The target is a HEAT repeat domain-containing protein from an unclassified Streptomyces: MTALRRVGRHADAEPYLTDQSAVVRACARWVLRRGGTDPVPLYRALCADPGPRPAAAVGLGECGMREDVGLVRALLTHPVAGVRARAVAGLRALESAHVDDVRPLLDDSSAAVVRQATAALLPWADRVPHDLLRGLLAKDRPRHQRVAAVRLLRAIGVHAEV

The starting design is a minibinder of 76 residues: MTVEDIVENHEKEMTEFFKHLGKLFPEEIREDLEDDDDDDDDGPVDIKYIFKKVKWFAKLAFEDFIEEIEEFEEKQ

Predicted starting complex, target first:
């Protein structure tokens, strides 16, 4: 076997860098690295236009550096909901999903975005204003926002011990 | 370099990677089950698909190992 033949086989893993499954993405990165290809520059290029492959945002977070936080954070306002949701997950993977960046996403129109924002905020639920959460419980709010508010208020009660 | 060195290097790399997958896989399933089902746009985790891909990637890595052993033997 030649090194060129092995490189060709490892390159077959590239489409899986943006797979929906975190396990599959991890496998794809591992195989690419075995073939001598660093997945990080590939993710950075994909994040310039991630609409067709929204998992690029979370993939960059899973294997990128602290300097990639800014790129992923900028995707929190992307017009494609799948990109916004994966940007939150990417910031979580970089340990950089800060309350002030994520809290505004609790009233997102996308259930997937609100679900990701809620998961990011649960460990810091006591830092989310009660008035914001009560506002999300209003009857005219989408169900996914009302559910998120209940989850965060419940977490505050557990943390505070009434 | 010896054949034993090649074996030990691949064994270490594979072991470390499968330990990593052993952590990720249960977490991905747990997160899917813990998300409520009333607004889940992504749908359930396709475990059969994931296993199929993990096996495919592992087979590729194993073929690399075999080829490295064969190349080493040809140089002897």

The site is mostly helical. Its nonpolar center includes target V23, V24, C27, W30 and V31, with Y16 alongside and arginines such as R9, R34 and R115 around it. The binder meets it with two helices joined by an acidic loop. All structures and outcomes here are computed predictions, and none has been measured experimentally.

## Design 1: L21M and D42E

With L21M and D42E, predicted affinity falls sharply. In the first helix, binder M21 keeps leucine's contact with target C27 and adds V23. In the loop, binder E42 loses aspartate's salt bridge to target R86 and the backbone hydrogen bond to Q20, although nearby binder residues take up both partners. Either mutation could be responsible, and the starting design remains the parent.

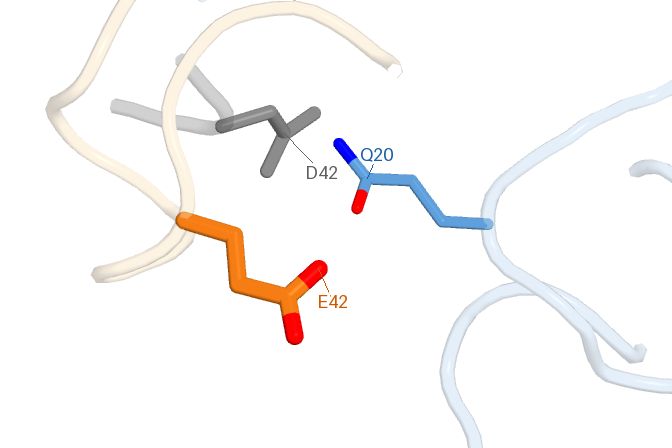
D42E near target Q20, with the old binder laid onto the new pose, the old side chain gray, the new one orange and the target blue. The close-ups each come from a single predicted structure, whose polar contacts are dashed; the description keeps to bonds found in a majority of the models.

## Design 2: F17H

F17H raises predicted affinity and is carried forward. On the first helix, histidine rests against target C27 and W30 as phenylalanine does, but gives up A26. A smaller, more polar ring may suit this spot, though the contacts alone do not explain the gain.

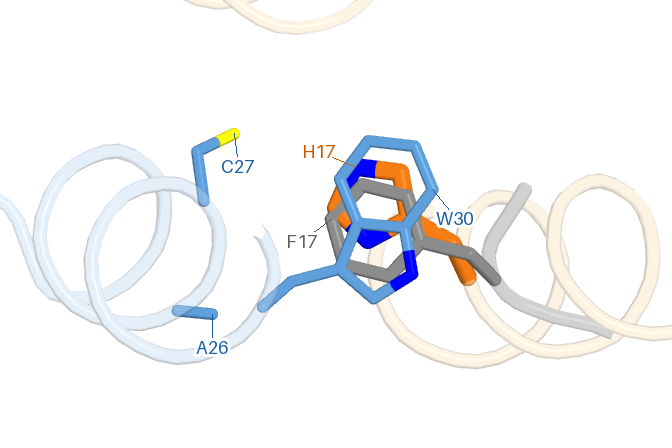
F17H beside target A26, C27 and W30.

## Design 3: E13R and V54A

The design with E13R and V54A is inferior by the score, so the parent stays. Binder E13 forms a salt bridge with target R34, whereas arginine brings a like charge there while making a backbone hydrogen bond with target W30. In the second helix, V54A trims an already marginal contact. Repulsion is a plausible cause, but the mutations are not tested apart.

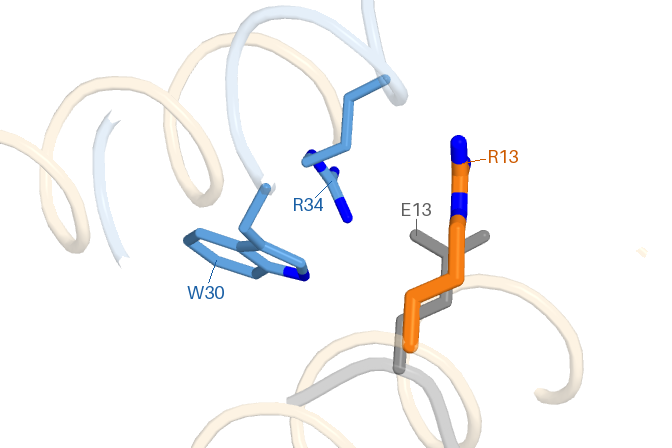
E13R with target W30 and R34.

## Design 4: I6M and K52E

I6M and K52E together lift predicted affinity, giving a new parent. Neither position, one on each helix, has a lasting contact with the target before or after. Elsewhere, salt bridges from binder D64 to target R34 and from binder E67 to target R6 disappear. The contacts leave the improvement unexplained.

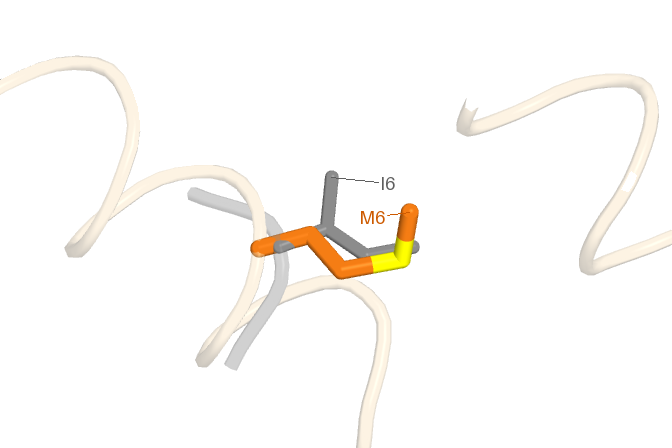
I6M, with no target residue near enough to draw.

## Design 5: N9D and W56Y

N9D with W56Y leaves predicted affinity about level, and neither is kept. Binder position 9 stays off the interface. In the second helix, binder W56 lies against target D12 and Y16, while tyrosine only grazes D12. The larger ring's extra contact appears dispensable.

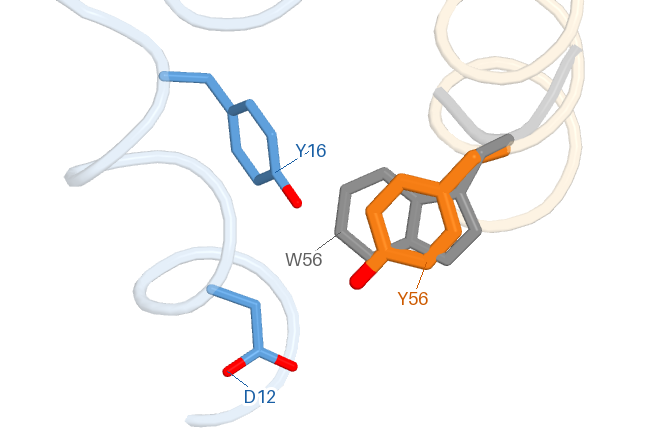
W56Y beside target D12 and Y16.

## Design 6: L24Y and F57M

L24Y and F57M make a design far inferior by the score, and the parent stands. Binder F57 nestles among target A13, Y16, C27, A28 and V31; methionine keeps all but A13. Binder Y24 presses against target A22, V23, A26 and E62, where leucine makes only light contact. Losing a rigid, well-fitted ring may be costly, as may adding bulk at position 24.

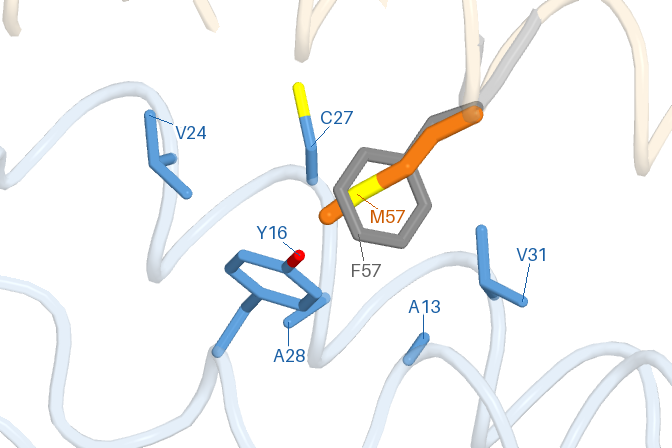
F57M among target A13, Y16, V24, C27, A28 and V31.

## Design 7: L21Q and E28D

After L21Q and E28D, predicted affinity falls steeply, and both are discarded. Binder E28 hydrogen-bonds to target S21 and the backbone of A22 and V23; aspartate, one carbon shorter, holds no stable contact. Binder Q21 exchanges leucine's contact with target C27 for A26 and hydrogen bonds to target R29 and the E62 backbone. The whole binder shifts, suggesting that one or both original residues help to seat it.

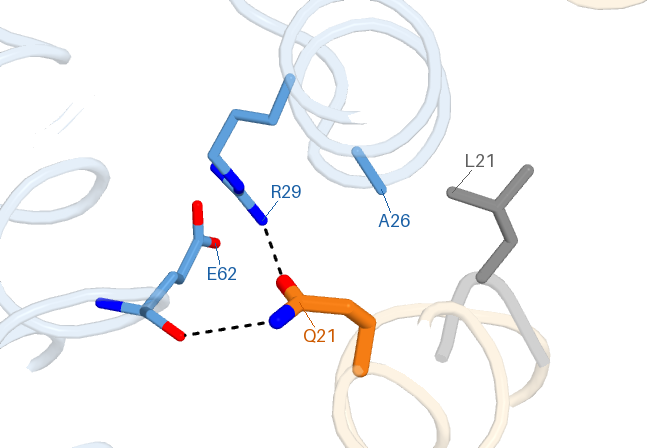
L21Q with target A26, R29 and E62, the old binder laid onto the new pose.

## Design 8: G22A and D64M

G22A with D64M is superior by the score and becomes the parent. Binder M64 gives up aspartate's salt bridge to target R9 and hydrogen bond to target H10, and lies against that histidine and target R34 instead. Binder L60 also gains contact with target V31. Binder position 22 remains off the interface. Broader nonpolar contact could explain the gain, as could alanine's greater helix preference over glycine.

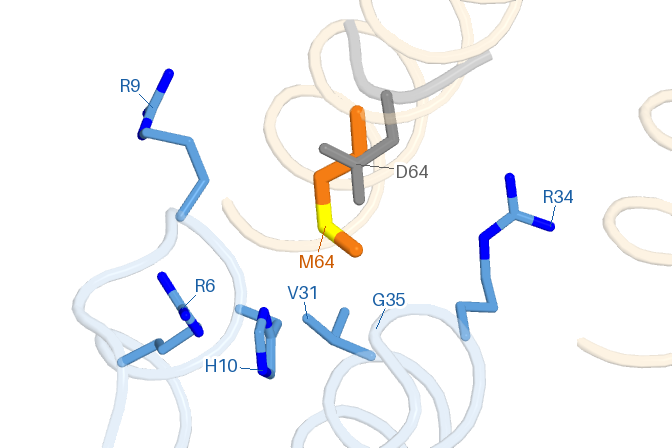
D64M amid target R6, R9, H10, V31, R34 and G35.

## Design 9: D5E

D5E makes no appreciable difference to predicted affinity and is not retained. It preserves the charge near the start of the first helix, where neither side chain has a steady partner on the target.

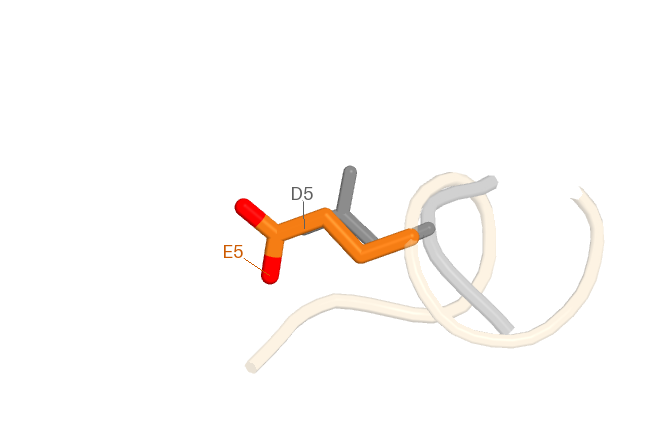
D5E, with no target residue close enough to show.

## Design 10: L21F and L24R

Under L21F and L24R, predicted affinity falls, leaving the parent in place. Binder F21 meets target V23 in place of leucine's partner, C27. Binder R24 only skims target A22 and V23, much as leucine does. The ring may fit poorly, or a charge may be unwelcome beside this nonpolar surface.

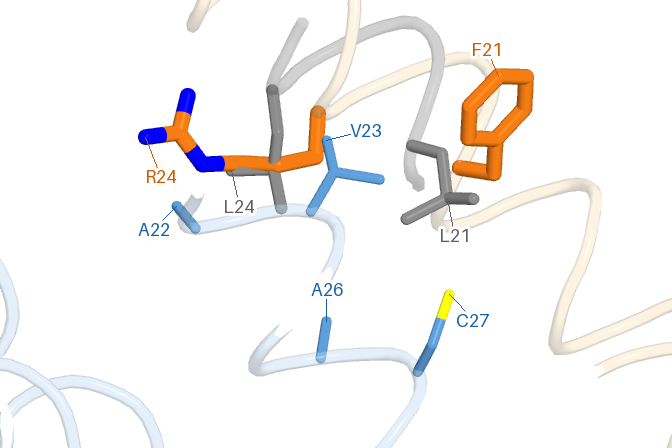
L21F and L24R near target A22, V23, A26 and C27.

## Design 11: H10F and D35F

H10F plus D35F is about even with the parent by the score and is set aside. Binder F10 replaces histidine's hydrogen bond to target R34 with packing against it. In the loop, binder F35 loses aspartate's salt bridge to target R115 and scarcely reaches that residue. Neither polar interaction seems essential.

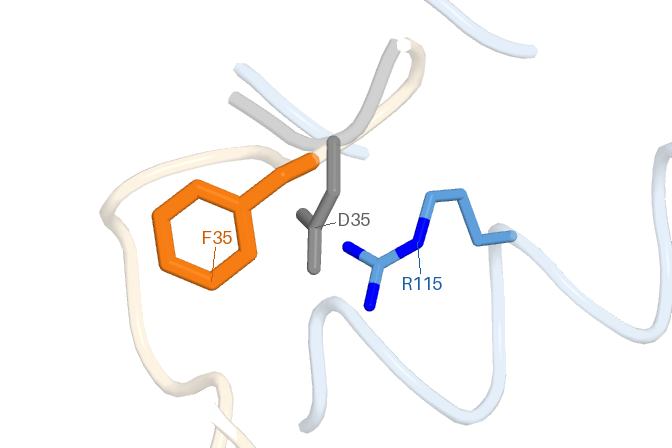
D35F beside target R115.

## Design 12: D37E and E67R

With D37E and E67R, predicted affinity holds about steady, and the parent is unchanged. Binder E37 loses aspartate's salt bridge to target R115. Binder R67 puts positive charge near target R9, which glutamate only brushes. Both changes look unfavorable, but water may screen charges at these margins.

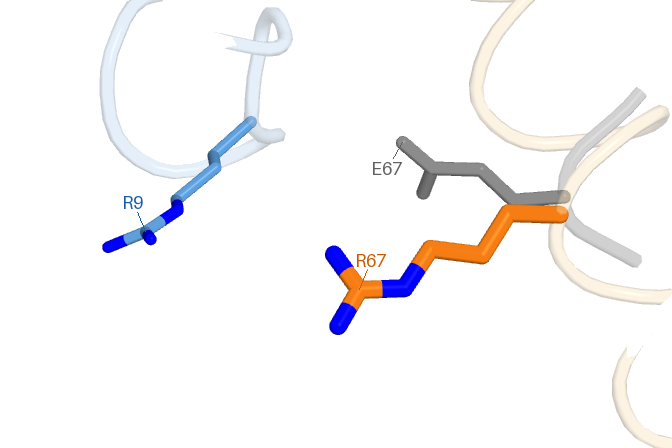
E67R near target R9.

## Design 13: D36P and E67D

D36P and E67D roughly tie with the parent by the score and are not adopted. Loop position 36 has no regular target partner as either residue. Binder D67 turns a glancing contact into salt bridges with target R5 and R9, and also touches R6. Extra charge pairs here bring no evident benefit.

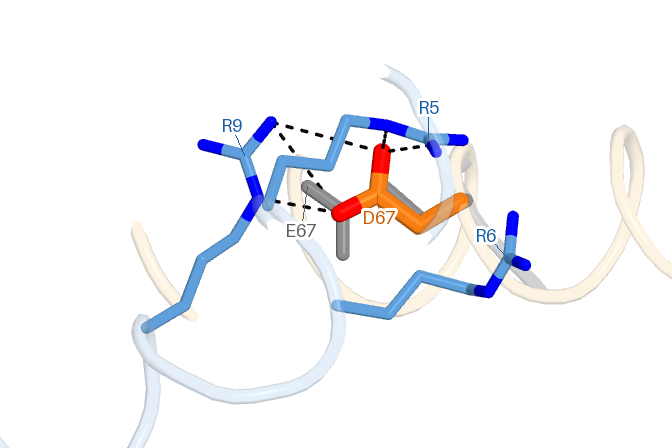
E67D with target R5, R6 and R9.

## Design 14: H10F

H10F alone leaves predicted affinity essentially unchanged, so the binder keeps histidine. Its hydrogen bond to target R34 again gives way to contact through the phenyl ring. Either ring apparently serves, which implies that D35F is also nearly neutral in design 11.

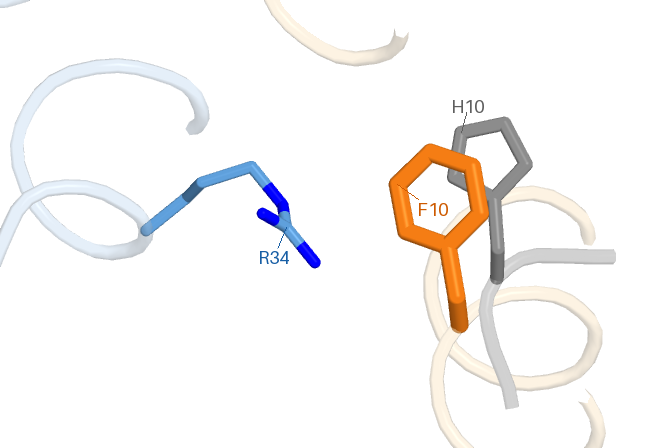
Binder H10F beside target R34.

## Design 15: E63K

E63K is comparable to the parent by the score and goes no further. In the second helix, lysine replaces a salt bridge to target R9 with a like charge lying against it. Tolerance of this reversal suggests that the bridge contributes little.

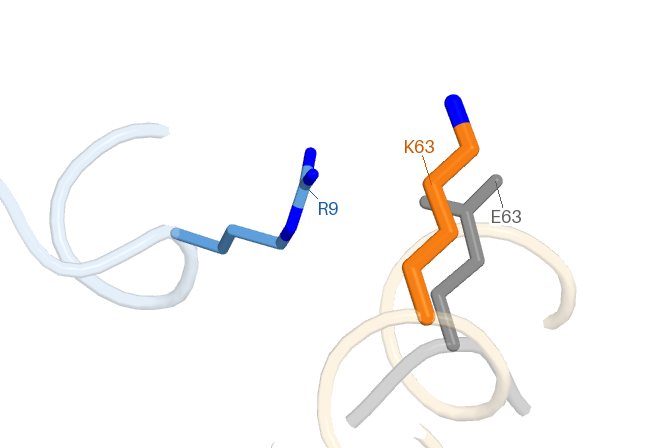
E63K next to target R9.

## Design 16: H20E and W56Y

Given H20E and W56Y, predicted affinity hardly moves, and the parent remains. Binder position 20 has only faint contact with target A26 either way. Binder Y56 again loses tryptophan's contact with target Y16 and merely brushes D12, supporting the view that a smaller ring suffices.

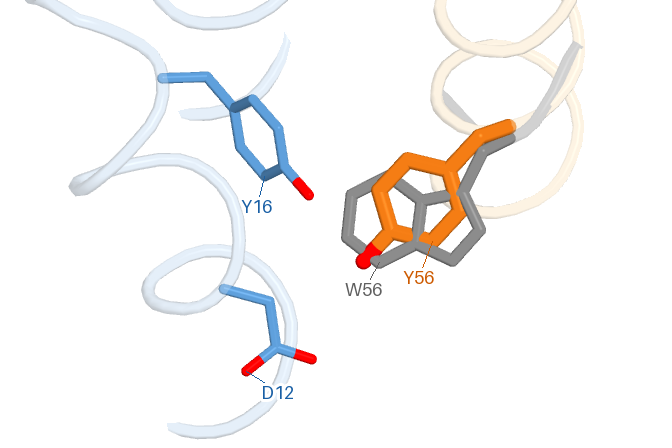
W56Y with target D12 and Y16.

## Design 17: E63W

E63W is neither superior nor inferior by the score and is not kept. Glutamate's salt bridge to target R9 disappears, and tryptophan finds no stable contact in exchange. As with lysine, losing the bridge seems to cost little.

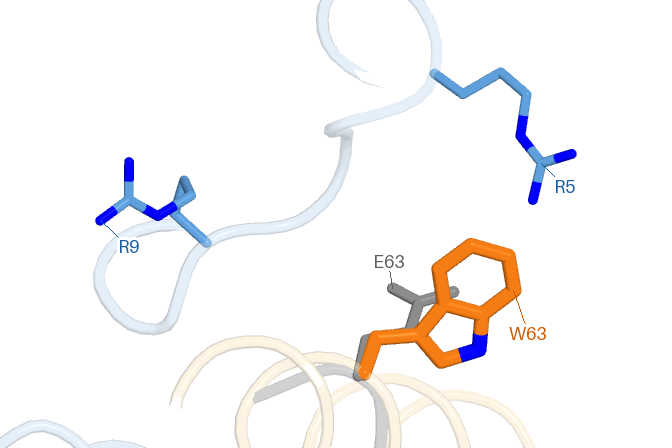
E63W near target R5 and R9.

## Design 18: L24W and F57I

L24W and F57I send predicted affinity far below the parent's, and both are dropped. Binder I57 touches target C27, W30 and V31 but loses phenylalanine's contacts with A13, Y16 and A28. Binder W24, like leucine, only grazes target A22, V23 and A26. Branched isoleucine probably fills the ring's space poorly, although, as in design 6, a large residue at position 24 may share the blame.

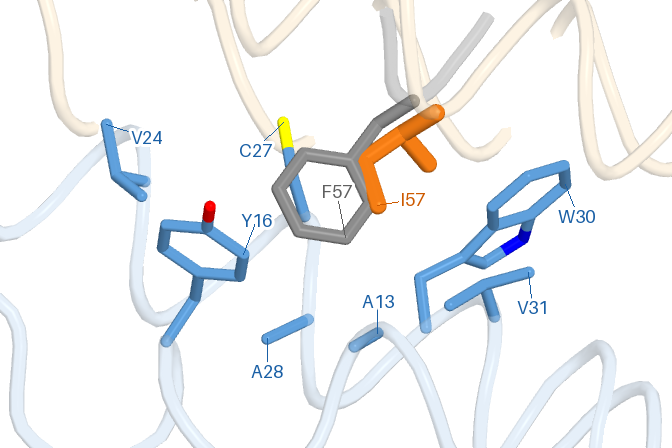
F57I among target A13, Y16, V24, C27, A28, W30 and V31.

## What the target favors

The best design overall is design 8, which carries I6M, F17H, G22A, K52E and D64M and has far higher predicted affinity than the start: MTVEDMVENHEKEMTEHFKHLAKLFPEEIREDLEDDDDDDDDGPVDIKYIFEKVKWFAKLAFEMFIEEIEEFEEKQ

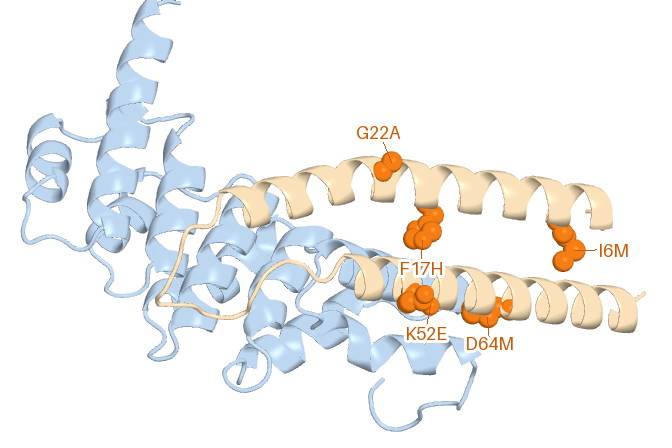
The final complex, with the target pale blue, the binder pale orange and side chains that differ from the start as orange spheres.

The predictions favor a binder whose two helices cover the nonpolar surface from target V23 to V31. On the binder, they point to an aromatic ring at 57, leucine at 21 against target C27, and glutamate at 28, long enough to reach target S21 and the adjoining backbone. These preferences are inferred from paired mutations. Histidine at binder position 17 is the only gain isolated by a single mutation, while methionine at 64 is favored together with alanine at 22. Binder M14, F25, Y49, I50, K53, L60 and A61 also line the interface, but their alternatives are untested.

The predictions are largely indifferent to the charge changes tried at binder positions 35, 37, 63 and 67, and accept another ring at 10 or 56. They disfavor designs that remove the ring at 57, replace L21, shorten E28, put a bulky or charged residue at 24, or set arginine at 13 against target R34, though each of these changes is seen only alongside another.